# Side-chain replacements in a minibinder for an ABC transporter protein

The target is an ABC transporter family protein from Actinomycetes, possibly a single domain of it.

Target sequence: MTWAGVRIADVADEEFRRRLVVADNHAEVFAGTAREIVAGRLEPDDDRIRTALRTAVAEDVVEALPGGLDGVIAAGGSDLSGGQRQRLQLARAVYAAPDVLLAIDPTSAVDATTEAAMIDRLREARRDMTTVVTASSPLVLDRADEVVLLVDGHAASVGTHADLLRRDSAYRELVTRTQNDGEQVDDE

Starting binder: GLYEVDEEDAEELNALLDEPEPDIAAVAELAIRIIKKYPGKSAREKLAPMINGIGALLVFFFDDDQ

Computed backbone of the complex, before any changes:
């Protein structure tokens, strides 16, 4: 056994495989300290955790806890709002740093100012990686490199937000209805 | 929750992403099929209207290493 030969073969196999992670940011958080929740099954590094919290605009959630990163969050995150839980789950996804992130509606429970900050910071933090999100917000759509309209699980249109607004009436209708979700009512 | 995608799905998606000019439509269709496998019941209920006939928007932020 040669040190170099064994080492090179093992490393090469792992380096060819990109890690793909699905992030369900609507799932309940497990009980634990904020540190444990963000790091998940990975080794905690407080500087990296704080960076992930900043990216997800979740620093305030942790600062409000007695004990900060040592603060305990109950099972299911019942002490947190839906938006706070969503931001912590995004921080966990950022901390994991997968090569490809498939995130489910990661900003749906936050206001527009927070959403814009989350997406801008997420894009910067992951500029060397691929991120795919489900989204309905124009803020997210406008920041995307590509948008795909899926109908019945099939791609109906592909392009930038600006291009699709210009050339796709079904896209315009969908975006307009999503923006006016509270006003899109059949009971008039 | 975080879910690592199993080896077969990861190989298929990475093969599409590794093409010189990736077919974004194909990537999106595979991505949504993968997403449907892993989220809990609550996330599936949120995805169902987007997938089953109303329309879903899948947004991409690519590696900008060009």
């Amino acid at each position: 056994m040669t040190w170099a030969g064994v080492r090179i073969a093992d490393v090469a196999d792992e380096e060819f495989r990109r890690r793909l992670v699905v992030a369900d940011n609507h799932a309940e958080v497990f009980a634990g300290t904020a540190r444990e929740i963000v790091a998940g099954r990975l080794e905690p590094d407080d500087d990296r955790i704080r960076t992930a919290l900043r990216t997800a605009v979740a620093e305030d959630v942790v600062e409000a806890l007695p004990g900060g990163l040592d603060g305990v969050i109950a099972a299911g995150g019942s002490d947190l709002s839906g938006g706070q839980r969503q931001r912590l789950q995004l921080a966990r996804a950022v901390y994991a740093a997968p090569d490809v992130l498939l995130a489910i509606d990661p900003t749906s429970a936050v206001d527009a100012t927070t959403e814009a900050a989350m997406i801008d910071r997420l894009r910067e933090a992951r500029r060397d990686m691929t991120t795919v999100v489900t989204a309905s917000s124009p803020l997210v759509l406008d920041r995307a490199d590509e948008v795909v309209l899926l109908v019945d699980g099939h791609a109906a249109s592909v392009g930038t937000h600006a291009d699709l607004l210009r050339r796709d009436s079904a896209y315009r209708e969908l975006v307009t209805r999503t923006q006016n979700d509270g006003e899109q009512v059949d009971d008039e | 929750g975080l879910y690592e995608v199993d080896e077969e799905d990861a190989e298929e998606l990475n093969a599409l992403l590794d093409e010189p000019e990736p077919d974004i439509a194909a990537v999106a269709e595979l991505a949504i099929r993968i997403i449907k496998k892993y989220p809990g019941k609550s996330a599936r209920e949120k995805l169902a209207p987007m997938i089953n006939g109303i329309g879903a928007l899948l947004v991409f932020f690519f590696d900008d290493d060009q």

All structures and binding effects here are predictions, not measurements, and may be mistaken.

## The second helix and second strand

The first design makes two replacements in the starting binder, p.Ile32Val/p.Ala56Asn. Ile32 in the second helix and Ala56 in the second strand both rest against target Leu150. For this variant, the predicted strength of binding shrinks. Val32 hardly reaches Leu150, and Asn56 keeps only its backbone hydrogen bond there, so poorer nonpolar cover of that leucine is a likely cause.

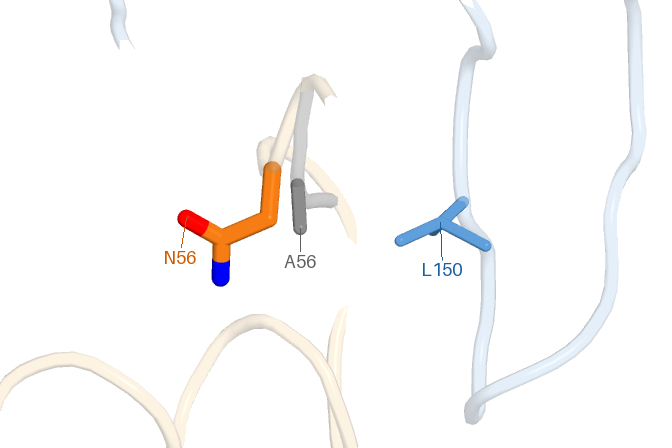
The p.Ala56Asn replacement beside target Leu150, with the old side chain gray, the new one orange and the target blue. Dashes in these pictures mark polar contacts in a single prediction; only those that persist from model to model count as bonds in the text.

Design p.Glu7Pro/p.Ala56His revisits Ala56 and changes first-helix Glu7, which forms a salt bridge with target Arg17. This pair is expected to leave the complex about as stable as the parent's. His56 preserves both contacts with Leu150, while Pro7 loses the bridge, which therefore seems dispensable.

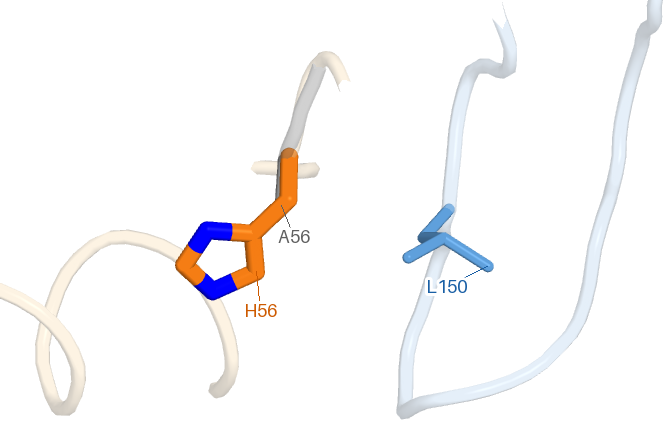
The p.Ala56His replacement beside target Leu150.

In p.Pro39Leu/p.Ala56Leu, Ala56 changes along with Pro39, a loop residue lying against target Ile104. The predicted affinity, set against the parent, comes out ahead. Leu39 still meets Ile104, and Leu56 reaches target Thr134 as well as Leu150. Added hydrophobic burial may explain the gain, though neither replacement is isolated. This design becomes the parent.

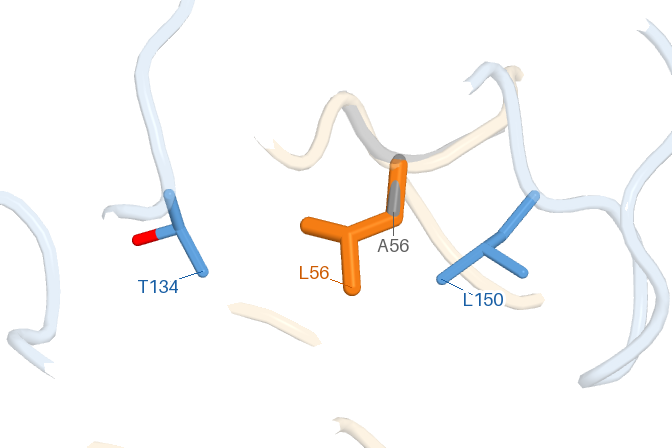
The p.Ala56Leu replacement with target Thr134 and Leu150.

## The amino-terminal segment

In the parent, Val5 bonds to the backbone of target Leu20 and nestles against Leu20 and Val21, while Asn14 touches target Arg18. In the model, p.Val5Lys/p.Asn14Asp appears to impair binding severely. Asp14 finds a salt bridge with target Arg19, but Lys5 makes no lasting contact. A charged side chain probably suits this nonpolar patch poorly.

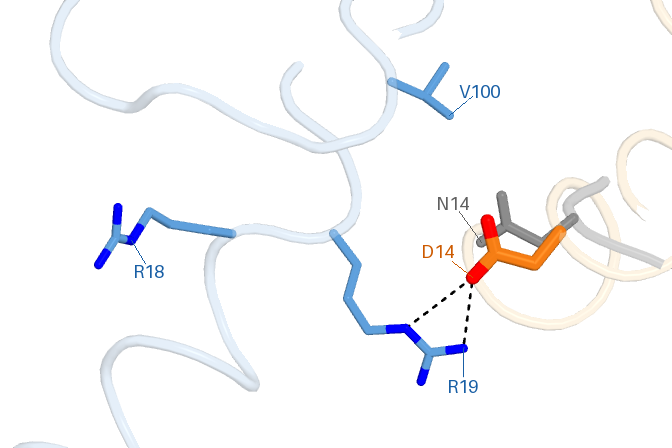
The p.Asn14Asp replacement among target Arg18, Arg19 and Val100.

## The third helix, second strand and tail

Design p.Met50Arg/p.Asp63Pro changes third-helix Met50, which has no steady contact in this parent, and tail residue Asp63, which touches target Asp128 and Met129 and bonds to the latter's backbone. The computed strength of binding grows. Arg50 pairs with target Asp105, and Pro63 gives up the backbone bond but extends its contacts to target Thr130. The new salt bridge, a stiffer tail or less repulsion from Asp128 could each contribute. Both replacements carry forward.

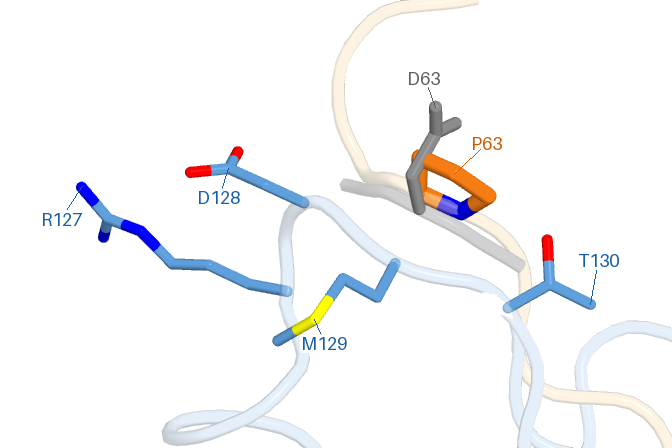
The p.Asp63Pro replacement beside target Arg127, Asp128, Met129 and Thr130.

The parent's Leu47 touches target Ile104, and its Val59 sits among target Val133, Val140 and Ala144, with a backbone bond to Val133. Note that p.Leu47Thr/p.Val59Lys is expected to weaken the complex greatly. The binder shifts, Thr47 loses contact, and Lys59 only grazes target Thr131 and Asp145. The hydrophobic pocket probably cannot accommodate a long, charged side chain.

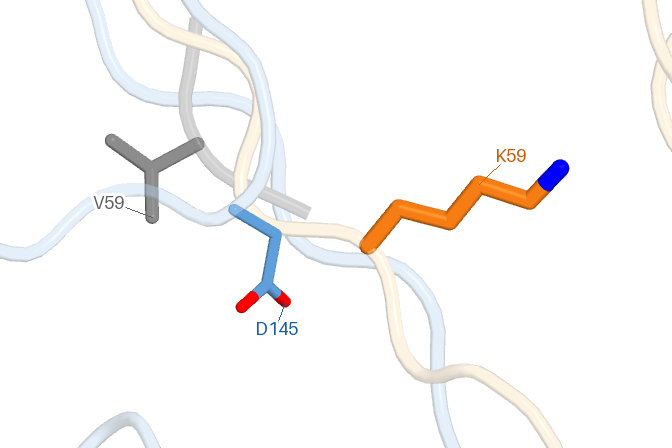
The p.Val59Lys replacement near target Asp145, with the parent overlaid on the new pose.

Design p.Leu39Trp/p.Leu57Ser alters Leu39, on target Ile104, and Leu57, which contacts target Leu141, Val147, Leu149, Tyr171 and Leu174 and bonds to the Ala135 backbone. Its predicted affinity comes out roughly even with the parent's. Trp39 merely brushes target Asp24 and Ile104, and Ser57 keeps only the backbone bond. The contacts do not explain why losing so much packing costs so little.

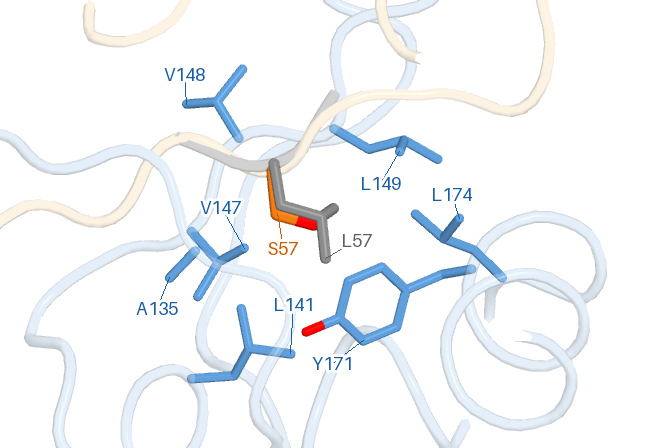
The p.Leu57Ser replacement with target Ala135, Leu141, Leu149, Tyr171 and Leu174.

Leu57 changes again in p.Asp18Leu/p.Leu57Pro, together with first-helix Asp18, the salt-bridge partner of target Arg18. The pair appears to have little effect on modelled binding. Leu18 leans on Arg18, while Pro57 touches target Leu141 and Leu174 but loses the backbone bond. Position 57 again seems tolerant, and the parent stays.

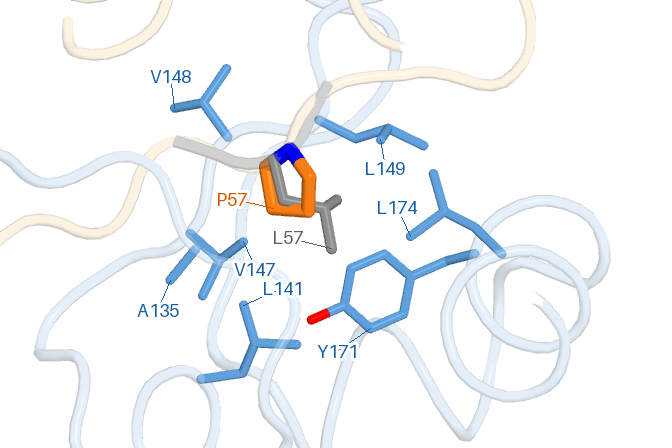
The p.Leu57Pro replacement with target Ala135, Leu141, Leu149, Tyr171 and Leu174.

Design p.Tyr38Pro/p.Leu39Glu/p.Phe60Trp/p.Phe61Gln alters two regions. Tyr38 and Leu39 touch target Val22 and Ile104, respectively. Phe60 lies on target Val132, Glu146 and Val148, and Phe61 on target Ile119, Arg123, Thr131, Arg143 and Ala144. The predicted strength of binding shrinks sharply. No reliable pose emerges, so new contacts cannot be read. Proline may disturb the helix, and polar side chains may disrupt packing, but no single cause can be assigned.

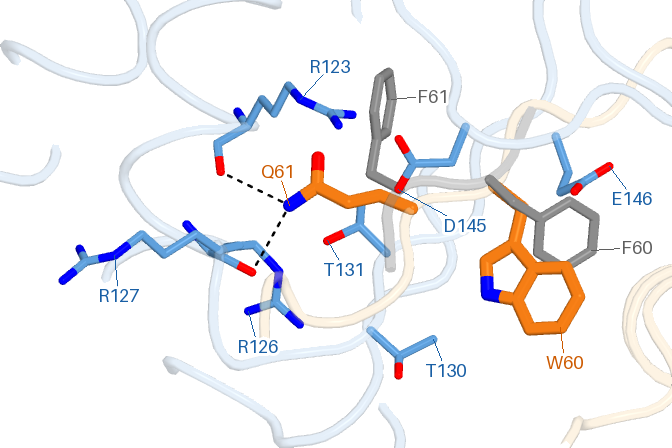
The p.Phe60Trp/p.Phe61Gln replacements near target Arg123, Thr131, Asp145 and Glu146.

In p.Glu4Asp/p.Leu58Ala, the outgoing Glu4 pairs with target Arg19, while Leu58 contacts target Val132, Thr134 and Leu150 and bonds to the Val148 backbone. These replacements are expected to weaken the complex greatly. Asp4 keeps the salt bridge and adds one to target Arg41. Ala58 loses its packing and bonds to target Val133 instead, suggesting that leucine helps seat the strand.

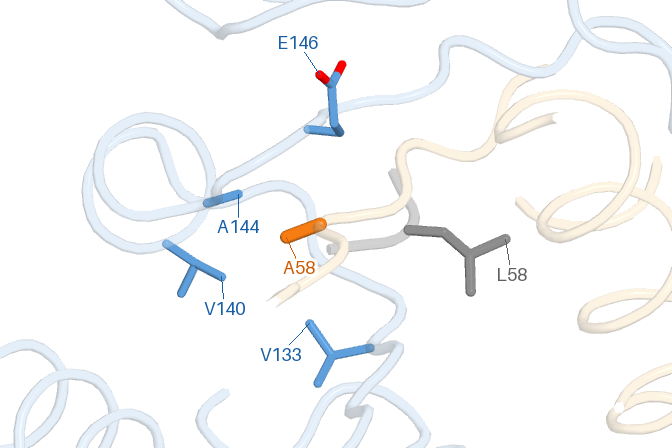
The p.Leu58Ala replacement near target Val133, Val140, Ala144 and Glu146, with the parent overlaid on the new pose.

## Both strands and the helices between them

Design p.Val5Asp/p.Ile35Val changes Val5, on target Leu20 and Val21, and second-helix Ile35, on target Leu102 and Ile104. Its predicted affinity falls behind the parent's. Val35 keeps both partners, whereas Asp5 touches only Leu20 and loses its backbone bond. Nearby salt bridges to target Arg18 and Arg19 also vanish. As with lysine, charge at position 5 is the likelier problem.

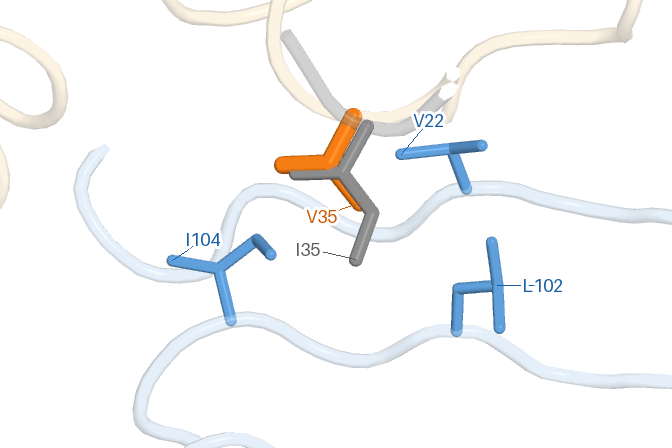
The p.Ile35Val replacement with target Val22, Leu102 and Ile104.

Design p.Val59Met/p.Pro63Phe replaces Val59 in its hydrophobic pocket and Pro63 beside target Asp128, Met129 and Thr130. In the model, it appears to impair binding severely. Met59 retains valine's contacts, while Phe63 moves toward target Arg123, Arg126 and Arg127. Pocket crowding or a rearranged tail could be responsible, but the contacts do not settle it.

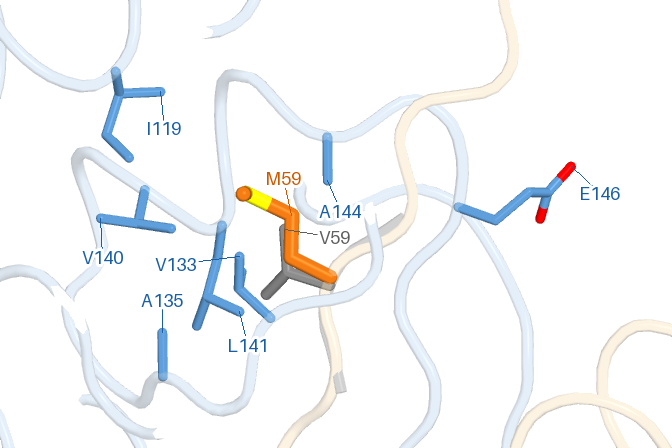
The p.Val59Met replacement among target Val133, Val140, Leu141 and Ala144.

In p.Ile32Leu/p.Gly40Pro/p.Ser42Pro/p.Lys46Arg, the outgoing Ile32 rests on target Leu150 and the Gly40 backbone bonds to target Asp24. Lys46 lies against target His26, which Ser42 just skims. The computed strength of binding grows. Leu32 holds Leu150, and Arg46 keeps His26 while gaining a salt bridge to Asp24. Neither proline makes steady contact, though they may stiffen the turn into the third helix. The contributions cannot be separated, and all four enter the new parent.

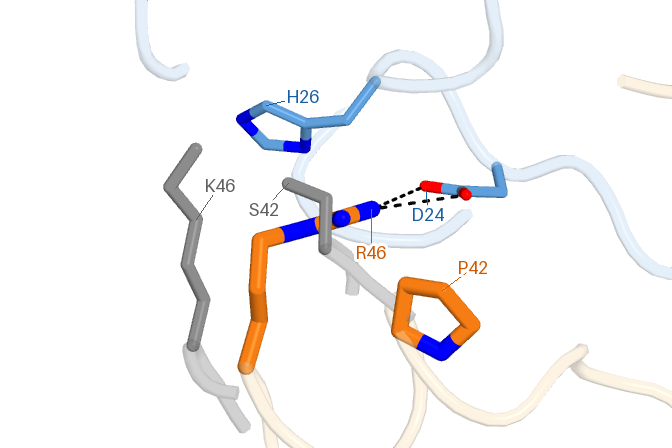
The p.Lys46Arg/p.Ser42Pro replacements beside target Asp24 and His26.

Design p.Leu2Ile/p.Ile35Val revisits Ile35 and changes first-strand Leu2, which contacts target Val21, Ala23, Arg92 and Ala93. It is expected to leave the complex essentially unchanged in strength. Ile2 loses only Ala23, and Val35 again keeps its partners. This tolerance of Val35 supports Asp5 as the cause of the earlier decline, although the parents differ.

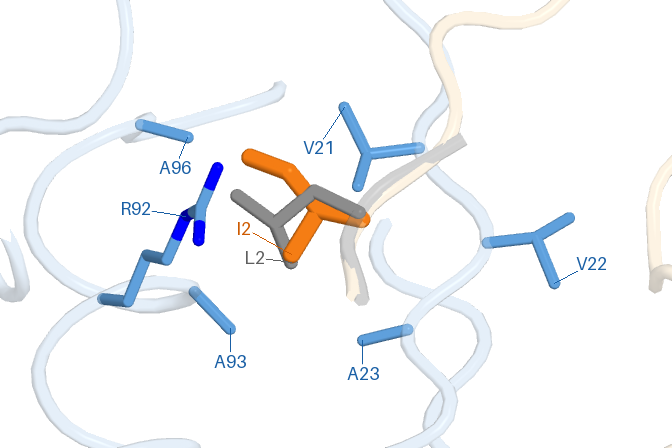
The p.Leu2Ile replacement among target Val21, Ala23, Arg92 and Ala93.

Design p.Asn14Tyr/p.Phe61Trp enlarges Asn14, on target Arg18, and Phe61, in the site around target Ile119 and Arg123. Its predicted affinity comes out about even with the parent's. Tyr14 adds target Val100 and a hydrogen bond to the Arg19 backbone. Trp61 adds target Val133 and Val140 and a bond to the Arg143 backbone. These extra contacts bring no clear benefit, so the parent stays.

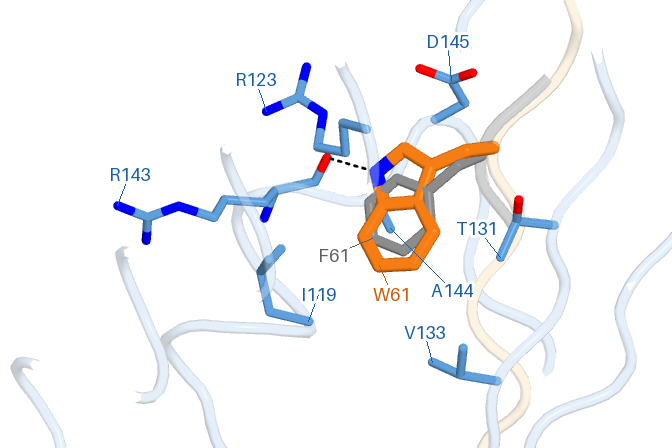
The p.Phe61Trp replacement among target Ile119, Arg123, Thr131, Val133 and Arg143.

## What the target wants from a binder

The best design carries p.Ile32Leu/p.Pro39Leu/p.Gly40Pro/p.Ser42Pro/p.Lys46Arg/p.Met50Arg/p.Ala56Leu/p.Asp63Pro. It has a confidently modelled interface and is predicted to bind far better than the starting binder.

Final binder: GLYEVDEEDAEELNALLDEPEPDIAAVAELALRIIKKYLPKPARERLAPRINGIGLLLVFFFPDDQ

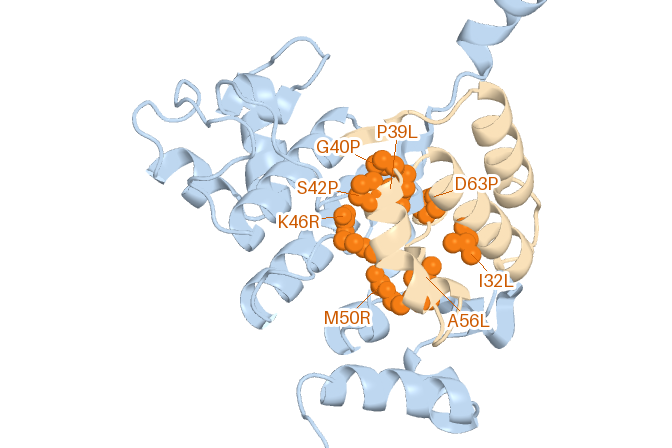
The final complex, with the target pale blue, the binder pale orange and the side chains that differ from the start as orange spheres.

The predictions favor backbone pairing along two stretches: binder residues 1–5 with target Leu20–Asp24, and binder residues 56–61 between target Thr131–Val133 and Asp145–Leu150. Nonpolar side chains support this pairing, with valine at binder positions 5 and 59, leucine at 56 and 58, and aromatic rings at 60 and 61. Branched hydrophobic residues at binder positions 32 and 35 cover target Leu150, Leu102 and Ile104.

Around that core, the favored designs place binder Arg46 and Arg50 opposite target Asp24 and Asp105, with prolines at binder positions 40, 42 and 63. Binder positions 7, 18 and 57 appear forgiving.

The predictions argue against charge at binder position 5, long side chains at 59 and truncation at 58. Each was tried alongside another replacement, so these warnings remain inferences.